# Fitting a nanobody to an IS200-family transposase

A histidine, its ring both aromatic and polar, sits toward the end of a helix in our target, an IS200-family transposase from Bacillales. That helix mixes charged and hydrophobic side chains, and together with a largely hydrophobic strand it forms the site for the nanobody examined here. All structures and binding outcomes below come from computation, not from measurement.

Target sequence: MQEYRRTATTVSLINYHFVFCPRYRRKVLVKQVKIRFKELLAEICHQNSWFIVAMEVMPDHVHLFLNCLPTDSPSDVMAKVKGVTSRILRKEFKHLAHLPSL

Starting nanobody: QLQLVESGGGLVQAGGSLRLSCTASGFTELMGWFRQGPGKEREFVASISWRDGITNYADSVKGRFTISRDNAKNTLYLQMNSLKSEDTAVYYCAAALWIPSVDVPEPDSYDFWGKGTRVTVSS

Computed backbone of the complex, before any changes:
């Protein structure tokens, strides 16, 4: 699974390890928010051709190992992951809607 | 939350065929079929991955059942041929958002489950 990926022109293997928290380390990734976060993350990764090697979601932080192309900058990957999940979760869950970001 | 809806169950005579379907409401990396006969634990039947299309089958169904998926319709299929009375069970669609590090036949590797569709094989 994590040995090789094929692209149109190359065979490559690049894994990134991300650890990130909701703002102020809020314990928001619980129950239905946790489930929805995982669904959103899988969809984001699918759309960008990033493959989840491993994911652990705790109430106040996330460990994420992703297999990406060498041209995928870690900062852009994290910006997409945090931005999209934060925006959609605040839209879908009333108790999060008042927060400026997660 | 991701929804899985099975259909296609019914009554069929031994030796016959039946095709089960399961529609997913969103992306899934791994999908599979499990079944639970009367008084038995839920057992693995077959699985298929999105990324590479790799399939796995329980020994009891190899050569008789074929799993496939139509990615455009988000639909999983189980073609069941040469059915036996032992195949009588409630069949469950299951899905995971990524391929787990644990054994694919294990039910705990799947995060989402359908409500099941009943298959009865008469002699």

Residues are numbered sequentially along each chain, not by an antibody scheme.

In the starting model, the nanobody's Q1 rests on target I35, and its L2 makes a backbone hydrogen bond to target E39. Its three binding loops supply the other contacts: F27 in CDR1, W50 and R51 in CDR2, and L97, W98 and F112 in CDR3. Every mutation is in the nanobody, and each variant is built from and compared with the best design so far, the incumbent.

## 1. F27H and F112L

Pairing F27H in CDR1 with F112L at the end of CDR3 is computed to be strongly unfavorable. In the incumbent, F27 lies against target A42 and H46, and F112 against target I35 and E39. The variant has no reliable placement. A more polar ring and a smaller hydrophobe may both cover the helix less well, but their effects cannot be separated.

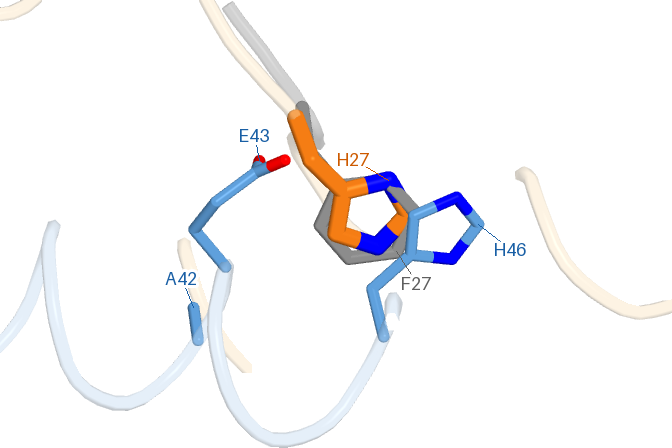
F27H beside target A42, E43 and H46, with the old side chain in gray, the new one in orange and target residues in blue. Each close-up shows one of several predicted models, with close polar atoms joined by dashes; the text counts only contacts that most of the models share.

## 2. L97G and W98M

The neighboring CDR3 mutations L97G and W98M are computed to be highly unfavorable together. L97 normally meets target K38, E39 and A42 on the helix, while W98 covers target I52 and M55 on the strand. Removing one side chain and slimming the other plausibly costs too much hydrophobic surface, and the model cannot settle on a complex.

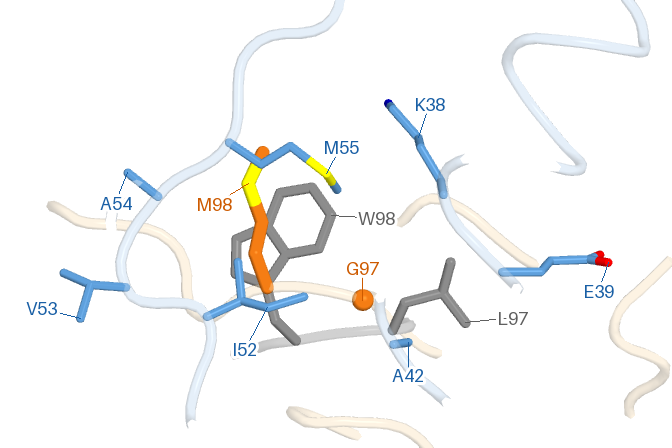
L97G and W98M with target K38, E39, A42 and I52 through M55.

## 3. R51W

R51W, in CDR2, is computed to be unfavorable by a wide margin. The arginine lies against target F51, whereas the tryptophan variant cannot be positioned with confidence. Arginine's flat, charged tip often pairs well with aromatic rings, and a rigid indole may be unable to take its place.

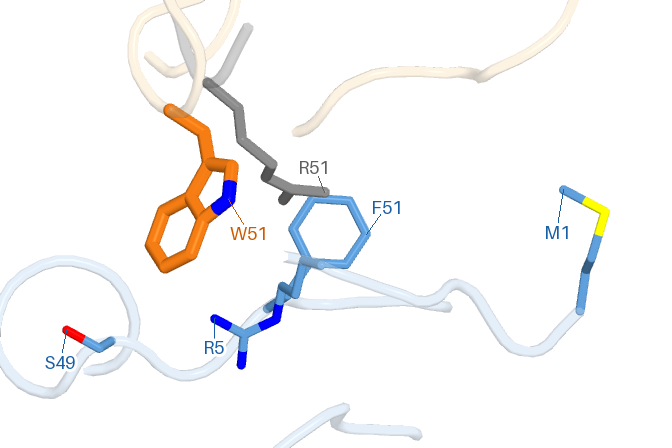
R51W near target M1, R5, S49 and F51.

## 4. I99R

The CDR3 mutation I99R is computed to be roughly neutral. Neither side chain keeps a consistent contact with the target, which may explain why such different chemistry is tolerated. Elsewhere, nanobody W50 picks up target F51 and nanobody W98 picks up target V53, without a net benefit. The mutation is not carried forward.

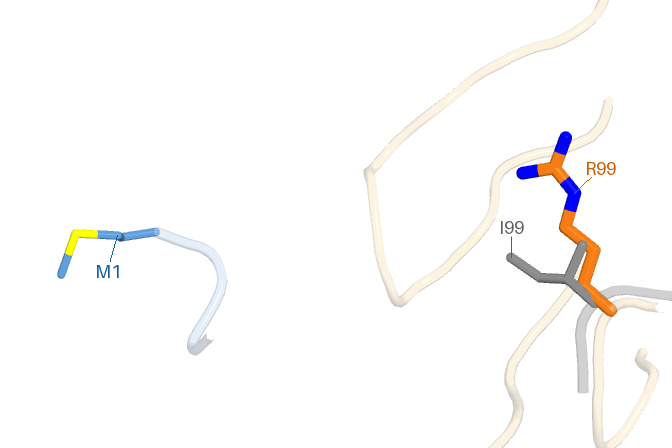
I99R shown with target M1.

## 5. L97F

Enlarging the CDR3 leucine with L97F is computed to be unfavorable. Leucine fits against target K38, E39 and A42, but with phenylalanine the arrangement of the complex becomes uncertain. Both residues are hydrophobic, so the likely issue is shape: a broad ring may not sit where a branched chain does.

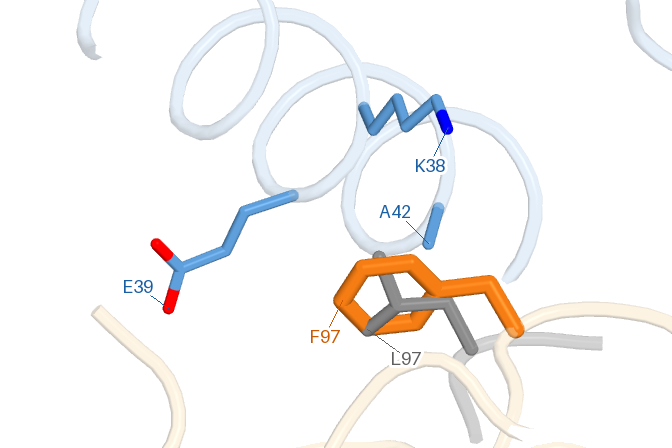
L97F beside target K38, E39 and A42.

## 6. F27S

F27S changes CDR1 alone and is computed to be very unfavorable. The phenyl ring that covers target A42 and H46 gives way to a short hydroxyl side chain, and no dependable pose emerges. Serine probably has too little reach and nonpolar surface for this stretch of helix.

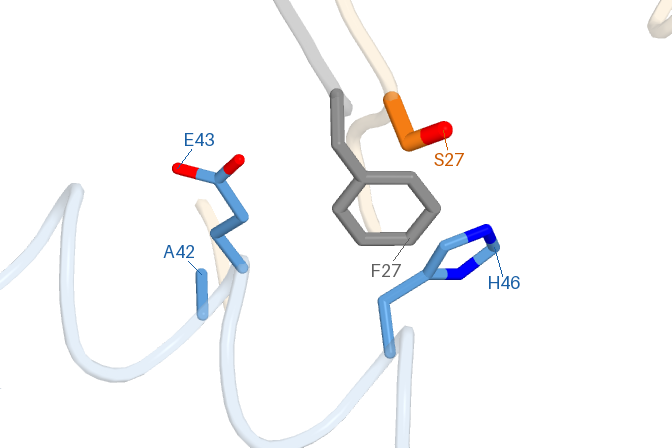
F27S beside target A42, E43 and H46.

## 7. R51M

With R51M in CDR2, the computed effect is sharply unfavorable. Methionine is long and flexible, like the arginine that leans on target F51, yet the nanobody loses its well-defined position. Since tryptophan also fares badly, arginine's charge or hydrogen-bonding tip may matter more than bulk.

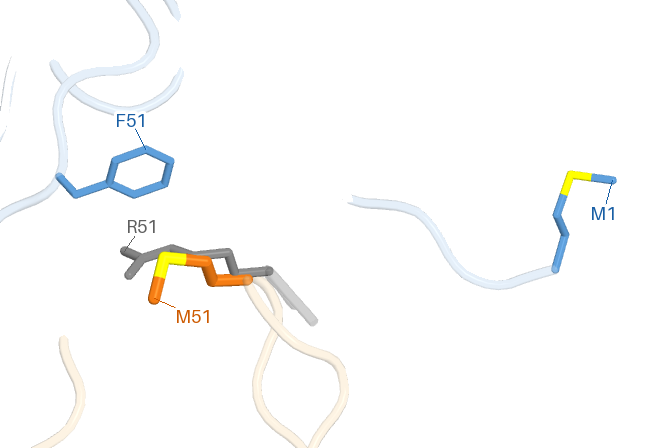
R51M near target M1 and F51.

## 8. F27M

F27M keeps this CDR1 position hydrophobic and is computed to be strongly unfavorable. The ring's contacts with target A42 and H46 have no trustworthy counterpart, because the variant's placement is unclear. Greasiness alone seems insufficient, which points to a need for a flat aromatic face. The starting design remains the incumbent.

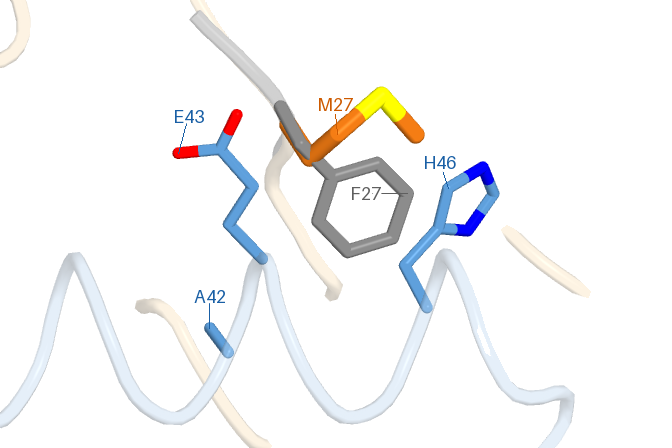
F27M with target A42, E43 and H46.

## 9. P105S

P105S, in the middle of CDR3, is computed to be favorable. Neither proline nor serine touches the target in a sustained way, so contacts do not explain the gain. Proline restricts the backbone, and releasing it might let the loop settle more comfortably. This variant becomes the incumbent.

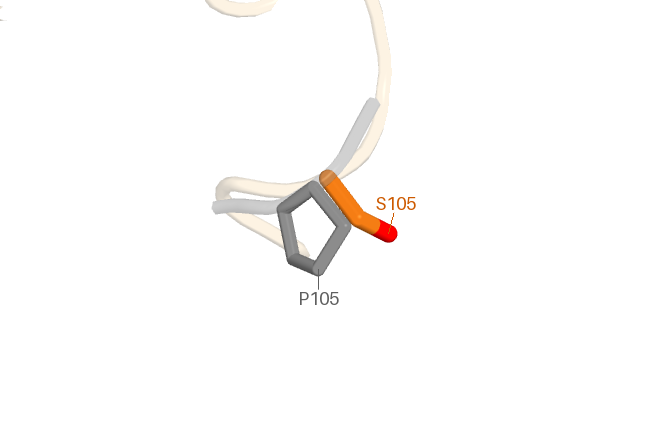
P105S, with no target residue close enough to draw.

## 10. V102G and D111E

Together, the CDR3 mutations V102G and D111E are computed to be favorable. Position 102 has no persistent target contact before or after. D111 has none either, but E111 forms a salt bridge with target K38, probably because glutamate carries the same negative charge one carbon farther out.

The bridge is an appealing explanation, although this variant cannot separate it from any effect of glycine on the loop. Both mutations join P105S in the incumbent.

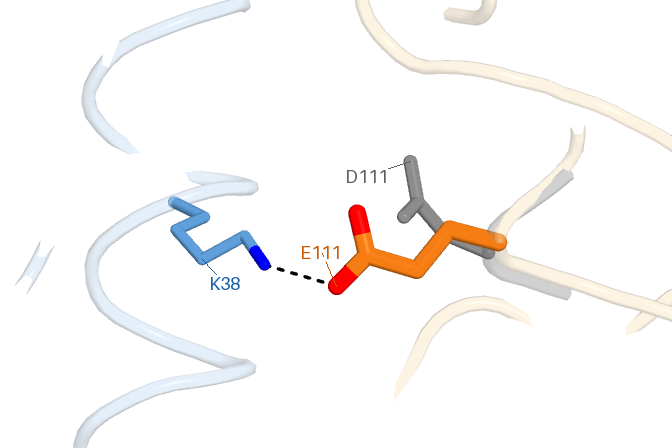
D111E beside target K38.

## 11. F27K

Putting lysine into CDR1 with F27K is computed to be heavily unfavorable. Target E43 is nearby and could in principle attract a positive charge, but the model finds no convincing complex. Any such attraction apparently fails to replace the ring's packing against target A42 and H46.

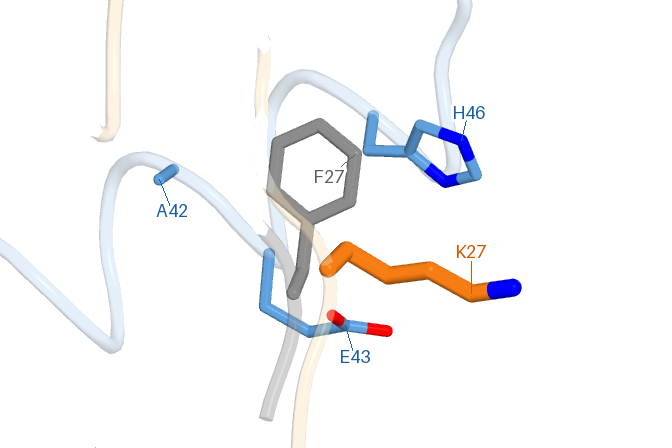
F27K near target A42, E43 and H46.

## 12. F27R

At the same position, F27R is computed to be markedly unfavorable. Arginine offers a planar group in place of the ring on target A42 and H46, but that group is charged and sits on a flexible stalk. The pose is again unresolved, suggesting that this spot suits a side chain that is nonpolar as well as flat. F27 stays.

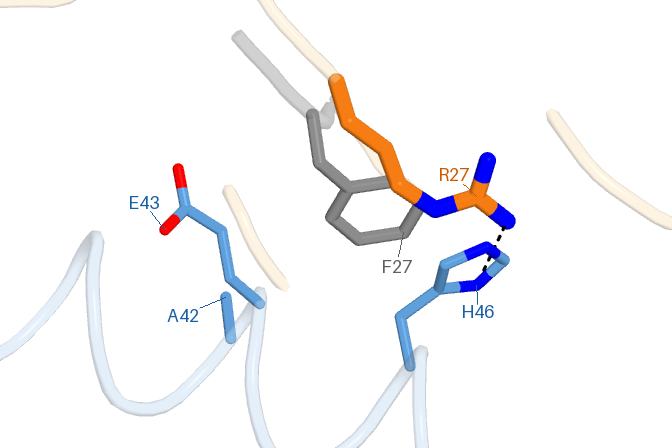
F27R near target A42, E43 and H46.

## 13. L97V

Shortening the CDR3 leucine with L97V has a large unfavorable computed effect. Valine still meets target K38 and A42 but loses target E39. Nanobody F112, which no longer touches that glutamate in the incumbent, regains the contact without rescuing the variant. Taken with L97F, this suggests a narrow size window that leucine fits.

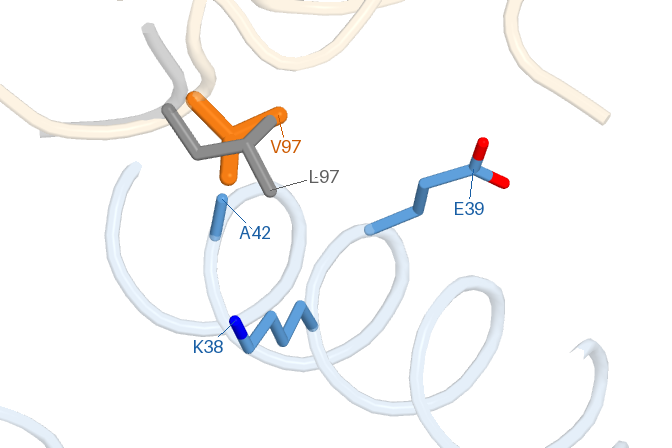
L97V beside target K38, E39 and A42.

## 14. R51Y and W98F

Combining R51Y in CDR2 with W98F in CDR3 is computed to be strongly unfavorable. The incumbent's R51 contacts target F51, and its W98 now spans target K38, I52 and M55. The variant cannot be placed reliably. A smaller ring may struggle to bridge helix and strand, but losing R51 is costly in other variants and could account for the result alone.

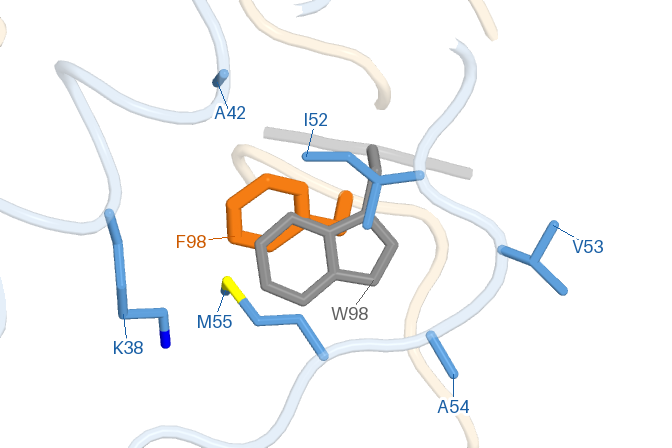
W98F with target K38, A42 and I52 through M55.

## 15. W98M and E111W

W98M and E111W, both in CDR3, are jointly computed to be very unfavorable. M98 keeps target I52 and M55 and adds A54, but loses K38. W111 trades the salt bridge for packing against target K38 and M55. The new contacts apparently do not make up for what is lost around the lysine, though neither mutation can be blamed individually.

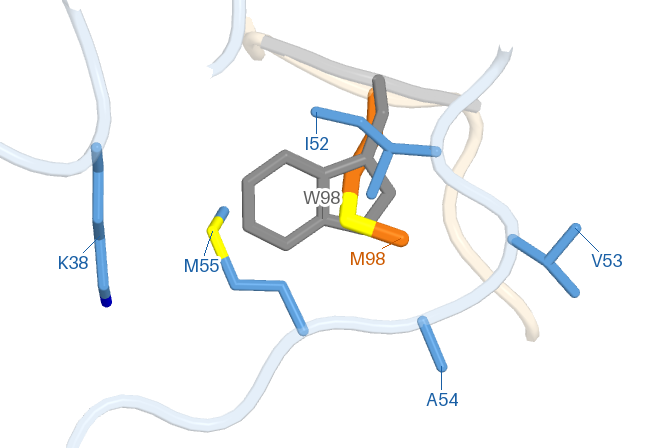
W98M with target K38 and I52 through M55.

## 16. L97E and E111D

The computed outcome of L97E with E111D, on opposite sides of CDR3, is highly unfavorable. The first puts a negative charge where leucine meets target K38, A42 and the acidic E39. The second shortens the side chain that bridges to target K38. Repulsion and lost reach are both plausible, but the pose is too uncertain to tell. The incumbent stands.

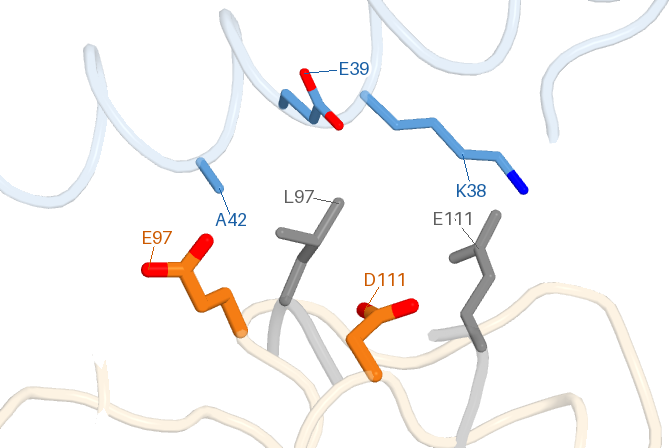
L97E and E111D with target K38, E39 and A42.

## 17. W50R

W50R, in CDR2, is computed to be favorable. Tryptophan rests on target H46, whereas arginine only grazes it, and nanobody F27 extends its packing to target E43. Removing the bulky indole may let F27 sit better on the helix, and a positive charge may suit the acidic surface nearby, although R50 shows no salt bridge. The incumbent takes on W50R.

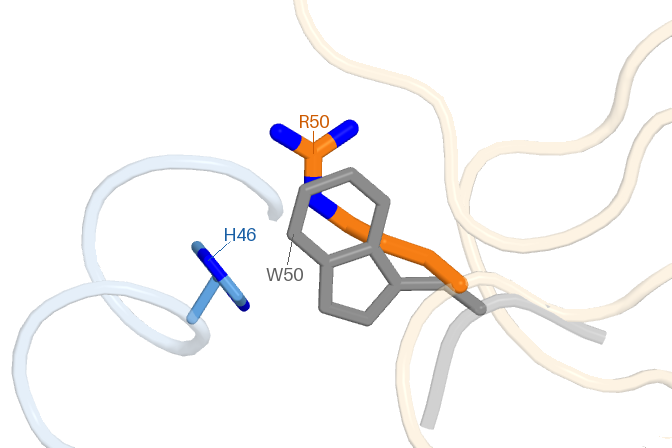
W50R beside target H46.

## 18. E111R

Reversing a CDR3 charge with E111R is computed to be severely unfavorable. The salt bridge to target K38 disappears, R111 lies against target I35, and the nanobody shifts. Its W98 gains target E39, but its Q1 leaves target I35, its L2 loses the hydrogen bond to target E39, and its F27 comes off target A42. Repulsion from the lysine may drive this rearrangement. E111 is retained.

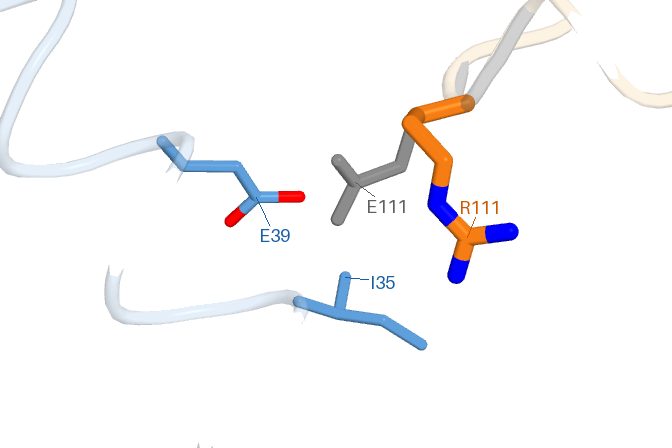
E111R with target I35 and E39, the old binder overlaid on the new pose.

## What this target wants

The best design is variant 17, carrying W50R, V102G, P105S and D111E. It is computed to be far more favorable than the start, with a confidently predicted interface.

Final sequence: QLQLVESGGGLVQAGGSLRLSCTASGFTELMGWFRQGPGKEREFVASISRRDGITNYADSVKGRFTISRDNAKNTLYLQMNSLKSEDTAVYYCAAALWIPSGDVSEPDSYEFWGKGTRVTVSS

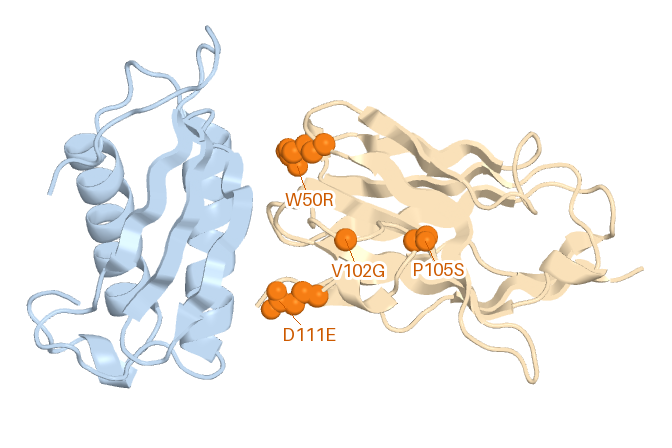
The whole final complex, with the target in pale blue, the binder in pale orange and side chains that differ from the start as orange spheres.

Along the helix, the predictions favor closely fitted nonpolar side chains: phenylalanine at binder position 27 against target A42, E43 and H46, and leucine at 97 against target K38, E39 and A42. Toward the strand, they favor arginine at binder position 51 on target F51, and tryptophan at 98 across target K38, I52 and M55, although that tryptophan is only ever replaced alongside another mutation.

Target K38 appears best served by a glutamate at binder position 111. Binder Q1 and F112 on target I35, and the backbone hydrogen bond from binder L2 to target E39, complete the modelled interface. Around this core, the predictions prefer arginine at binder position 50 and serine at 105, with glycine at 102 supported only in company with E111.

The changes to avoid in the binder, as far as the predictions go, are small, flexible or charged replacements for F27, a shorter or bulkier residue at L97, hydrophobic substitutes for R51, and a positive charge at 111 facing the target's lysine.